Engineer: The target is a signal transduction histidine kinase internal region domain-containing protein from Sphingobacteriales.

Target sequence: MFLSHLSRVYRYVLASSKKNITTLEEEMKFVASYFHLIKIRQGEAIELYTALSATDLKKGIPPVTLQLLIENAIKHNISTIKQPLKISIESSGEGFILVRNNLQLMKIAYKGTGLGLSNIRKRYELLSGSTPEINDTATSFAVRLPLLNF

Starting minibinder: QPPDIEVFAFGPDIFFVIDRRTGESHILDATRPKQLEAFIDILRADNVEVEFQYAGDPRPFHVSGKEIARLMREEGMTFIEAVEELRRRAQ

Computed backbone of the complex, before any changes:
Amino acid sequence: MFLSHLSRVYRYVLASSKKNITTLEEEMKFVASYFHLIKIRQGEAIELYTALSATDLKKGIPPVTLQLLIENAIKHNISTIKQPLKISIESSGEGFILVRNNLQLMKIAYKGTGLGLSNIRKRYELLSGSTPEINDTATSFAVRLPLLNF
Amino acid sequence: QPPDIEVFAFGPDIFFVIDRRTGESHILDATRPKQLEAFIDILRADNVEVEFQYAGDPRPFHVSGKEIARLMREEGMTFIEAVEELRRRAQ
Repeated sequence: MFLSHLSRVYRYVLASSKKNITTLEEEMKFVASYFHLIKIRQGEAIELYTALSATDLKKGIPPVTLQLLIENAIKHNISTIKQPLKISIESSGEGFILVRNNLQLMKIAYKGTGLGLSNIRKRYELLSGSTPEINDTATSFAVRLPLLNF
Repeated sequence: QPPDIEVFAFGPDIFFVIDRRTGESHILDATRPKQLEAFIDILRADNVEVEFQYAGDPRPFHVSGKEIARLMREEGMTFIEAVEELRRRAQ
């Protein structure tokens, strides 16, 4: 149950510390486990929409990348039942995925370490020389991630 | 033979679904009525075979999507309750 999910998260993180790249399928299983924990605490105040092609599931991504982006969305945005935080993870064609959330910024800005996005960029630079593309609008935050070949 | 649909359970209401027929995948939140109804419609189609497993358990269970959908709609079972009932009947 909850404790068994924590054990799975711990094992994934431990195994991922030894790998530079995992499959998108494995990362999505980790996201599903993480989202289950979030739902226990947040209920209907957080919505996750995902749509990924089977072809993309076999491609690579640095481990924990999607969790860090979801954590970033939660840390910086208000989430309520009337105004849910909506997060999407979608195939965007040509070996890319798009991670997006609506903007509902907190009145008192949370200024964490800021290291999540910096770490993701550094990992991609080391693995492929590519850089995730960040696109903001007044109402949404989006990160376009290249998928890696094994 | 690969299954038509793979389902990984991460709790009573959160599943990762891979549909090998369409080539699409998604995380299903079964607490959301529109997502649940779309999933039941997928299960009812054309003799769909489902490979089910709990996340972290490498022992899959193969079951008819139509049987799961029937138990969910006609007997008011959750997806997990339906799968476990069919597992029990198969013993």

Analyst: All structures and outcomes here are computed predictions, not measurements.

Engineer: What does I14M do to the starting binder?

Analyst: Predicted affinity decreases sharply. The binder's I14, on its second strand, rests against the target's helical A32, F35 and H36. Methionine keeps F35 and H36 but loses A32, and the binder's D29 and T31 lose contacts with target F35 and K39. A branched side chain probably fills this spot better than a long, flexible one.

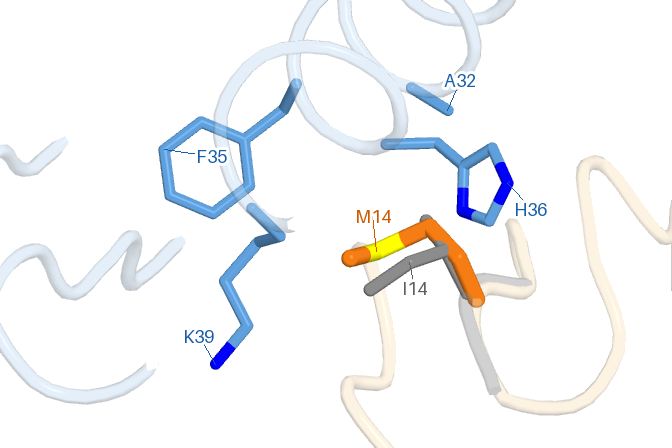
I14M near target A32, F35, H36 and K39, with the old side chain gray, the new one orange and target residues blue. In every panel, a dashed line is a polar contact in that particular model; a bond that most other predictions lack is treated as absent in the text.

Engineer: And lysine there, I14K?

Analyst: It comes out far behind in the prediction, with no reliable binding arrangement. Lysine is also long and unbranched, and it would bring a charge into the largely nonpolar patch that isoleucine covers.

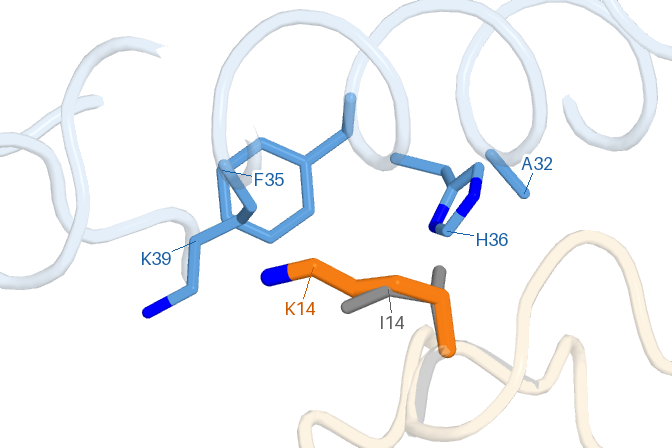
I14K laid onto the earlier design's pose, beside target A32, F35, H36 and K39.

Engineer: What about E24Q, on the binder's third strand?

Analyst: Predicted affinity increases, and this variant becomes the reference. Glutamate only grazes the target's L52 and S53, and glutamine only grazes L52 and A54. Removing a negative charge may help, but these faint contacts don't explain the gain.

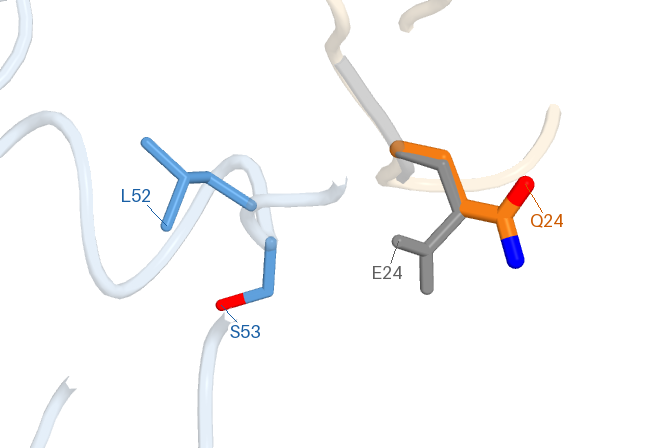
E24Q beside target L52 and S53.

Engineer: Further along that strand, how does H26Q fare?

Analyst: The prediction is essentially level, so the reference keeps histidine. Both side chains just brush the target's T50, which suggests this position contributes little.

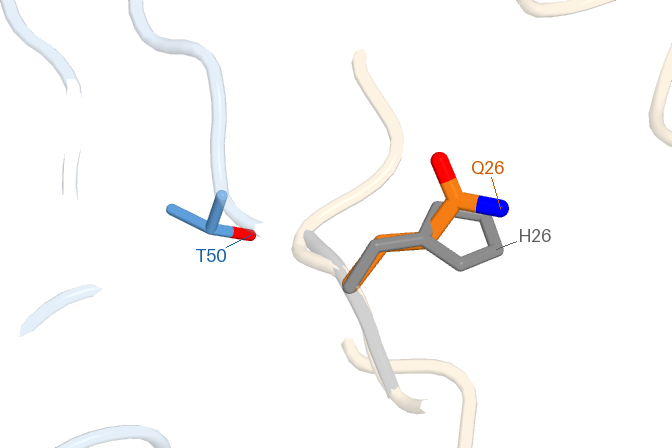
H26Q beside target T50.

Engineer: What happens with F10L and E84W together?

Analyst: The pair falls far behind in the prediction. The binder's loop residue F10 lies against target K29, A32 and S33. Leucine keeps A32 and S33 and reaches H5 and R8, but gives up K29. The binder's I27 also loses target L48, and D29 loses its packing with F35 and K39. Position 84, in the binder's third helix, stays clear of the target either way. Losing the aromatic ring is a plausible cause, but neither substitution appears alone.

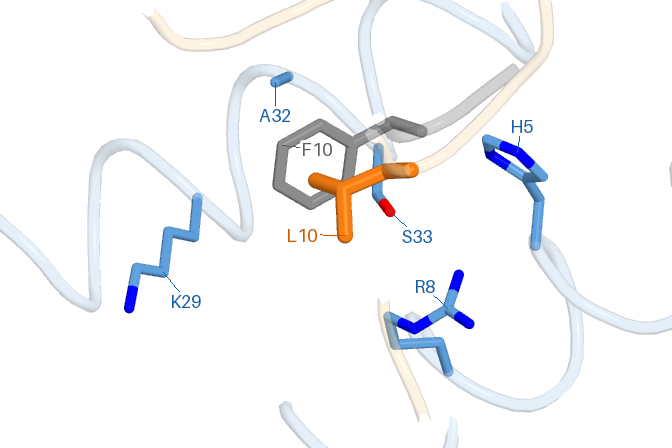
F10L among target H5, R8, K29, A32 and S33.

Engineer: How does the loop substitution R32Y compare?

Analyst: Predicted affinity decreases. The binder's arginine forms salt bridges with target E44 and E47. Neutral tyrosine loses these and hydrogen-bonds to target K39, while the binder's T31 loses its own bond to that lysine. The new bond apparently doesn't repay the losses.

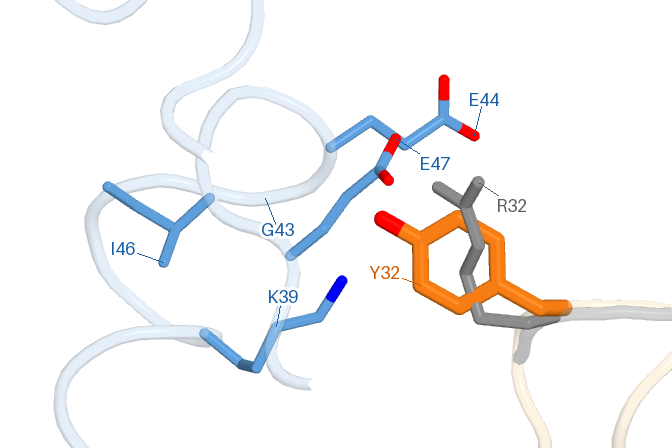
R32Y near target K39, E44 and E47.

Engineer: And R59S, in another binder loop?

Analyst: Predicted affinity holds about steady, and the substitution isn't kept. Neither residue makes lasting contact with the target. The binder's D29 loses its packing against target K39, at no evident cost.

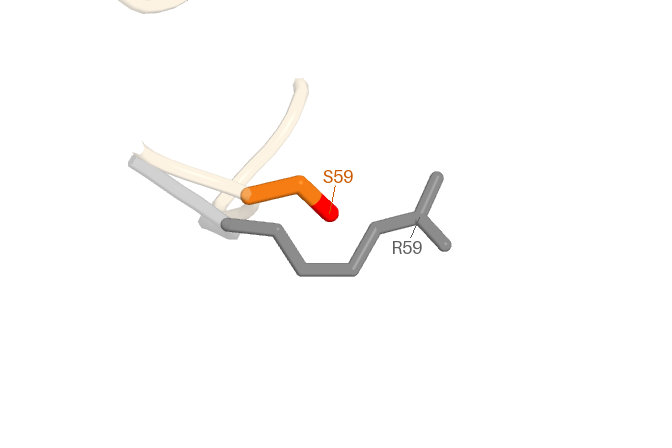
R59S, with no target residue close enough to be drawn.

Engineer: What comes of combining F8W with G23D?

Analyst: This variant comes out ahead in the prediction and becomes the reference, carrying both substitutions along with E24Q. On the binder's first strand, tryptophan leans on target K29 just as phenylalanine does. On the third, glycine offers only a backbone hydrogen bond to target A54. Aspartate keeps it, nestles against S53 and A54, and adds hydrogen bonds to the backbone of A54 and T55 and to the T55 side chain.

Those residues begin a target helix, where free backbone NH groups suit a carboxylate. That makes G23D an attractive explanation, though the larger ring of W8 could contribute too.

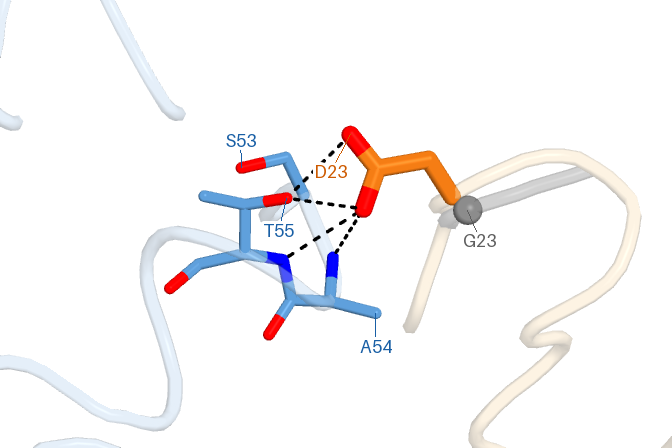
G23D beside target S53, A54 and T55.

Engineer: What about D29L with R32K?

Analyst: Predicted affinity decreases. The binder's D29, on the third strand, touches target F35 and forms a salt bridge with K39. Leucine retains only F35. The binder's K32 pairs with target E44 but no longer E47. Its T31 also loses the hydrogen bond to K39, and I14 loses target A32. Leaving K39 without its polar partners may be costly, but this variant alone can't separate the substitutions.

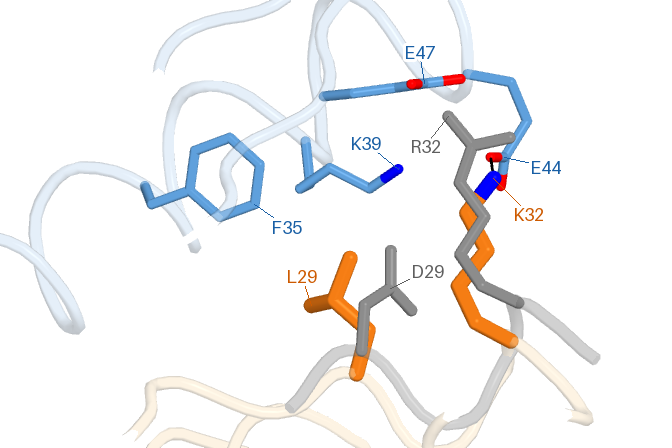
D29L and R32K near target F35, K39, E44 and E47.

Engineer: What does I27Q do?

Analyst: Predicted affinity drops steeply, and no dependable complex emerges. The binder's I27 sits among M28, V31 and A32 of a target helix and L48 and T50 of a target strand, with its backbone hydrogen-bonded to T50. Glutamine would probably bury a polar amide in this mostly hydrophobic groove.

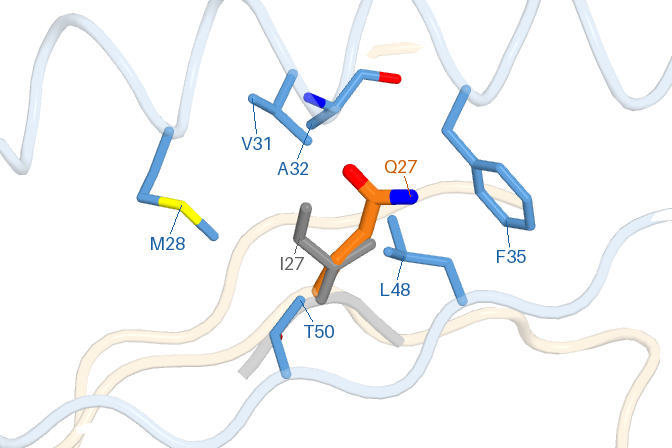
I27Q laid onto the earlier design's pose, among target M28, V31, A32, L48 and T50.

Engineer: Suppose R32Y returns, this time with F10Y?

Analyst: The prediction is about even, so the reference stands. The binder's Y10 preserves the ring's contacts with target K29, A32 and S33, and adds packing and a backbone hydrogen bond with H36. Y32 rests against target E44 without arginine's salt bridges, while the binder's I14 and D29 lose target A32 and F35, respectively. F10Y may offset a cost from R32Y, but the reference has changed since R32Y appeared alone, so that is uncertain.

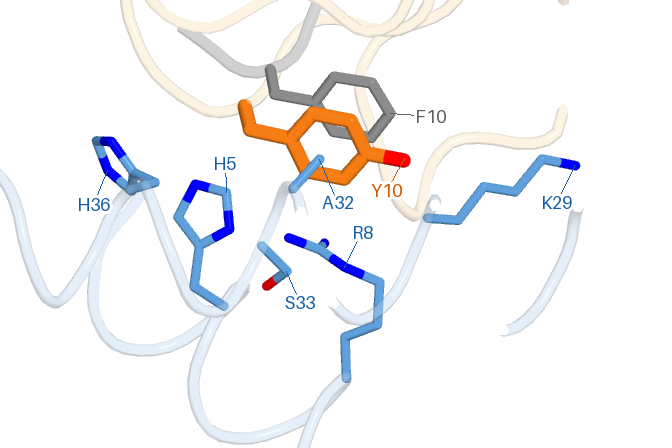
F10Y near target K29, A32, S33 and H36.

Engineer: And R32K by itself?

Analyst: Predicted affinity hardly changes, and the reference keeps arginine. Lysine holds the salt bridge to target E44 and loses E47, and the binder's I14 and D29 again lose target A32 and F35. A positive charge reaching E44 seems sufficient. This also points to D29L as the source of the earlier pair's decline, at least alongside K32.

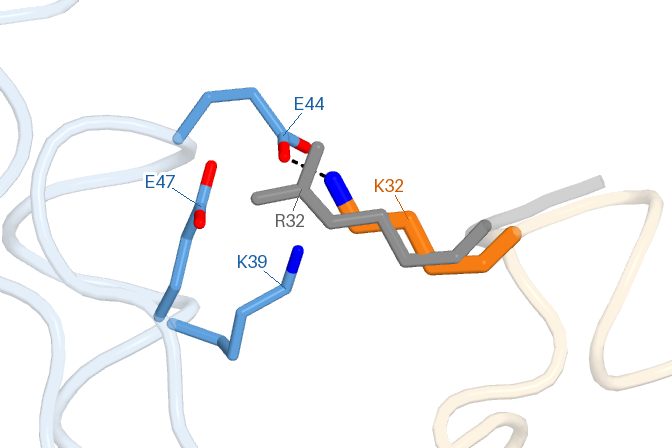
R32K near target K39, E44 and E47.

Engineer: Back on the third strand, what about S25L?

Analyst: It lands far behind in the prediction. The binder's S25 hydrogen-bonds to the backbone of target L52 through both its own backbone and its hydroxyl. Leucine keeps the backbone pairing and touches target M28, L52 and L57, but has no hydroxyl.

Nearby, the binder's F16 trades target L57 for E25, and I18 loses E25. New hydrogen bonds from binder F10 to target H5 and from binder Q35 to target L48 don't compensate. The added bulk probably displaces neighbours that already fit well.

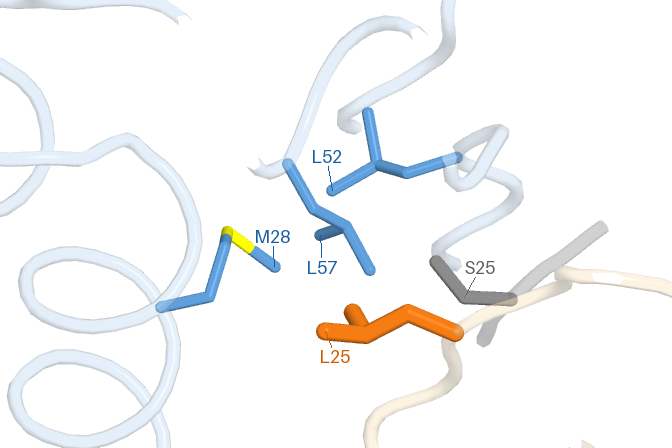
S25L among target M28, L52 and L57.

Engineer: How do I27K and T31Y fare together?

Analyst: Predicted affinity decreases greatly, with no trustworthy placement on the target. Lysine would put a charge in the groove that binder I27 fills, and tyrosine replaces the small loop residue that hydrogen-bonds to target K39. The I27Q result makes position 27 the likelier cause, though T31Y could also do harm.

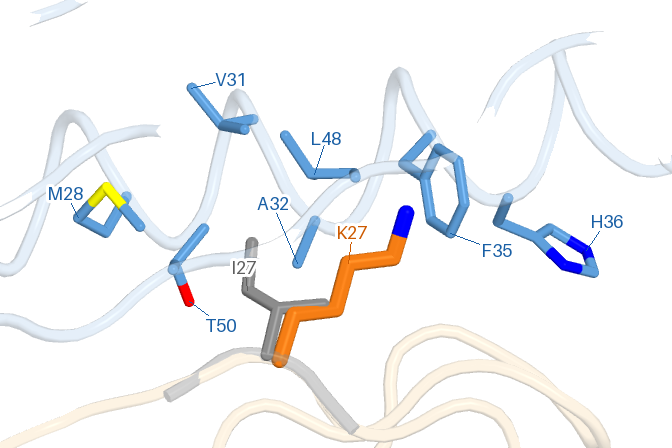
I27K laid onto the earlier design's pose, among target M28, V31, A32, L48 and T50.

Engineer: And W8D with I27E?

Analyst: They come out far behind in the prediction, again without a credible bound structure. Aspartate removes the binder ring that lies along target K29, and glutamate would bury a negative charge near target M28, V31 and L48. Their effects can't be separated, but every polar replacement for binder I27 accompanies a large predicted loss.

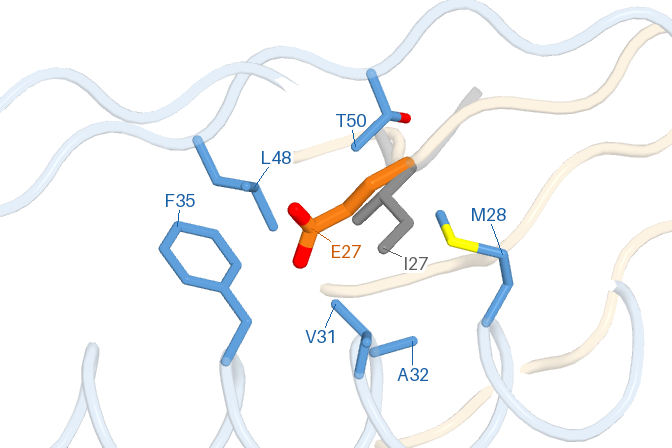
I27E laid onto the earlier design's pose, among target M28, V31, A32, L48 and T50.

Engineer: Which design is best overall?

Analyst: The reference with F8W, G23D and E24Q. It is far ahead of the starting binder in the prediction, and its interface is modelled with confidence.

Final minibinder: QPPDIEVWAFGPDIFFVIDRRTDQSHILDATRPKQLEAFIDILRADNVEVEFQYAGDPRPFHVSGKEIARLMREEGMTFIEAVEELRRRAQ

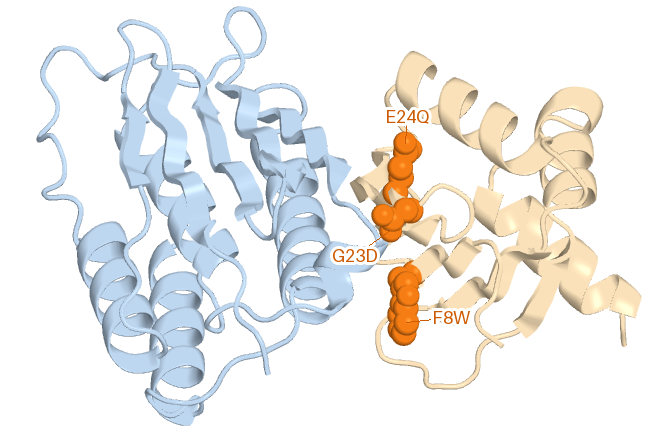
The whole final complex, with the target pale blue, the binder pale orange and the side chains that differ from the start as orange spheres.

Engineer: What does this target want from a binder?

Analyst: The predictions favor a binder strand paired with the target's backbone around L52 and A54, and nonpolar side chains covering the neighbouring helix. Isoleucine suits binder position 27, in the groove by target M28, V31 and L48, and position 14, against target A32, F35 and H36. Binder F16 and I18 extend that cover to target L57, though neither is varied. The leading designs keep aromatic rings at binder positions 8 and 10, along target K29.

Around this core, they favor specific polar partners: a small serine at binder position 25 for the target's L52 backbone, aspartate at 29 for target K39, with binder T31 alongside, and arginine or lysine at 32 for target E44. Aspartate at binder position 23, favored together with W8, bonds to target A54 and T55, and glutamine does better than glutamate at binder position 24.

They disfavor polar or charged side chains at binder position 27, long flexible ones at 14, and leucine in place of the hydrogen-bonding residues at 25 and 29.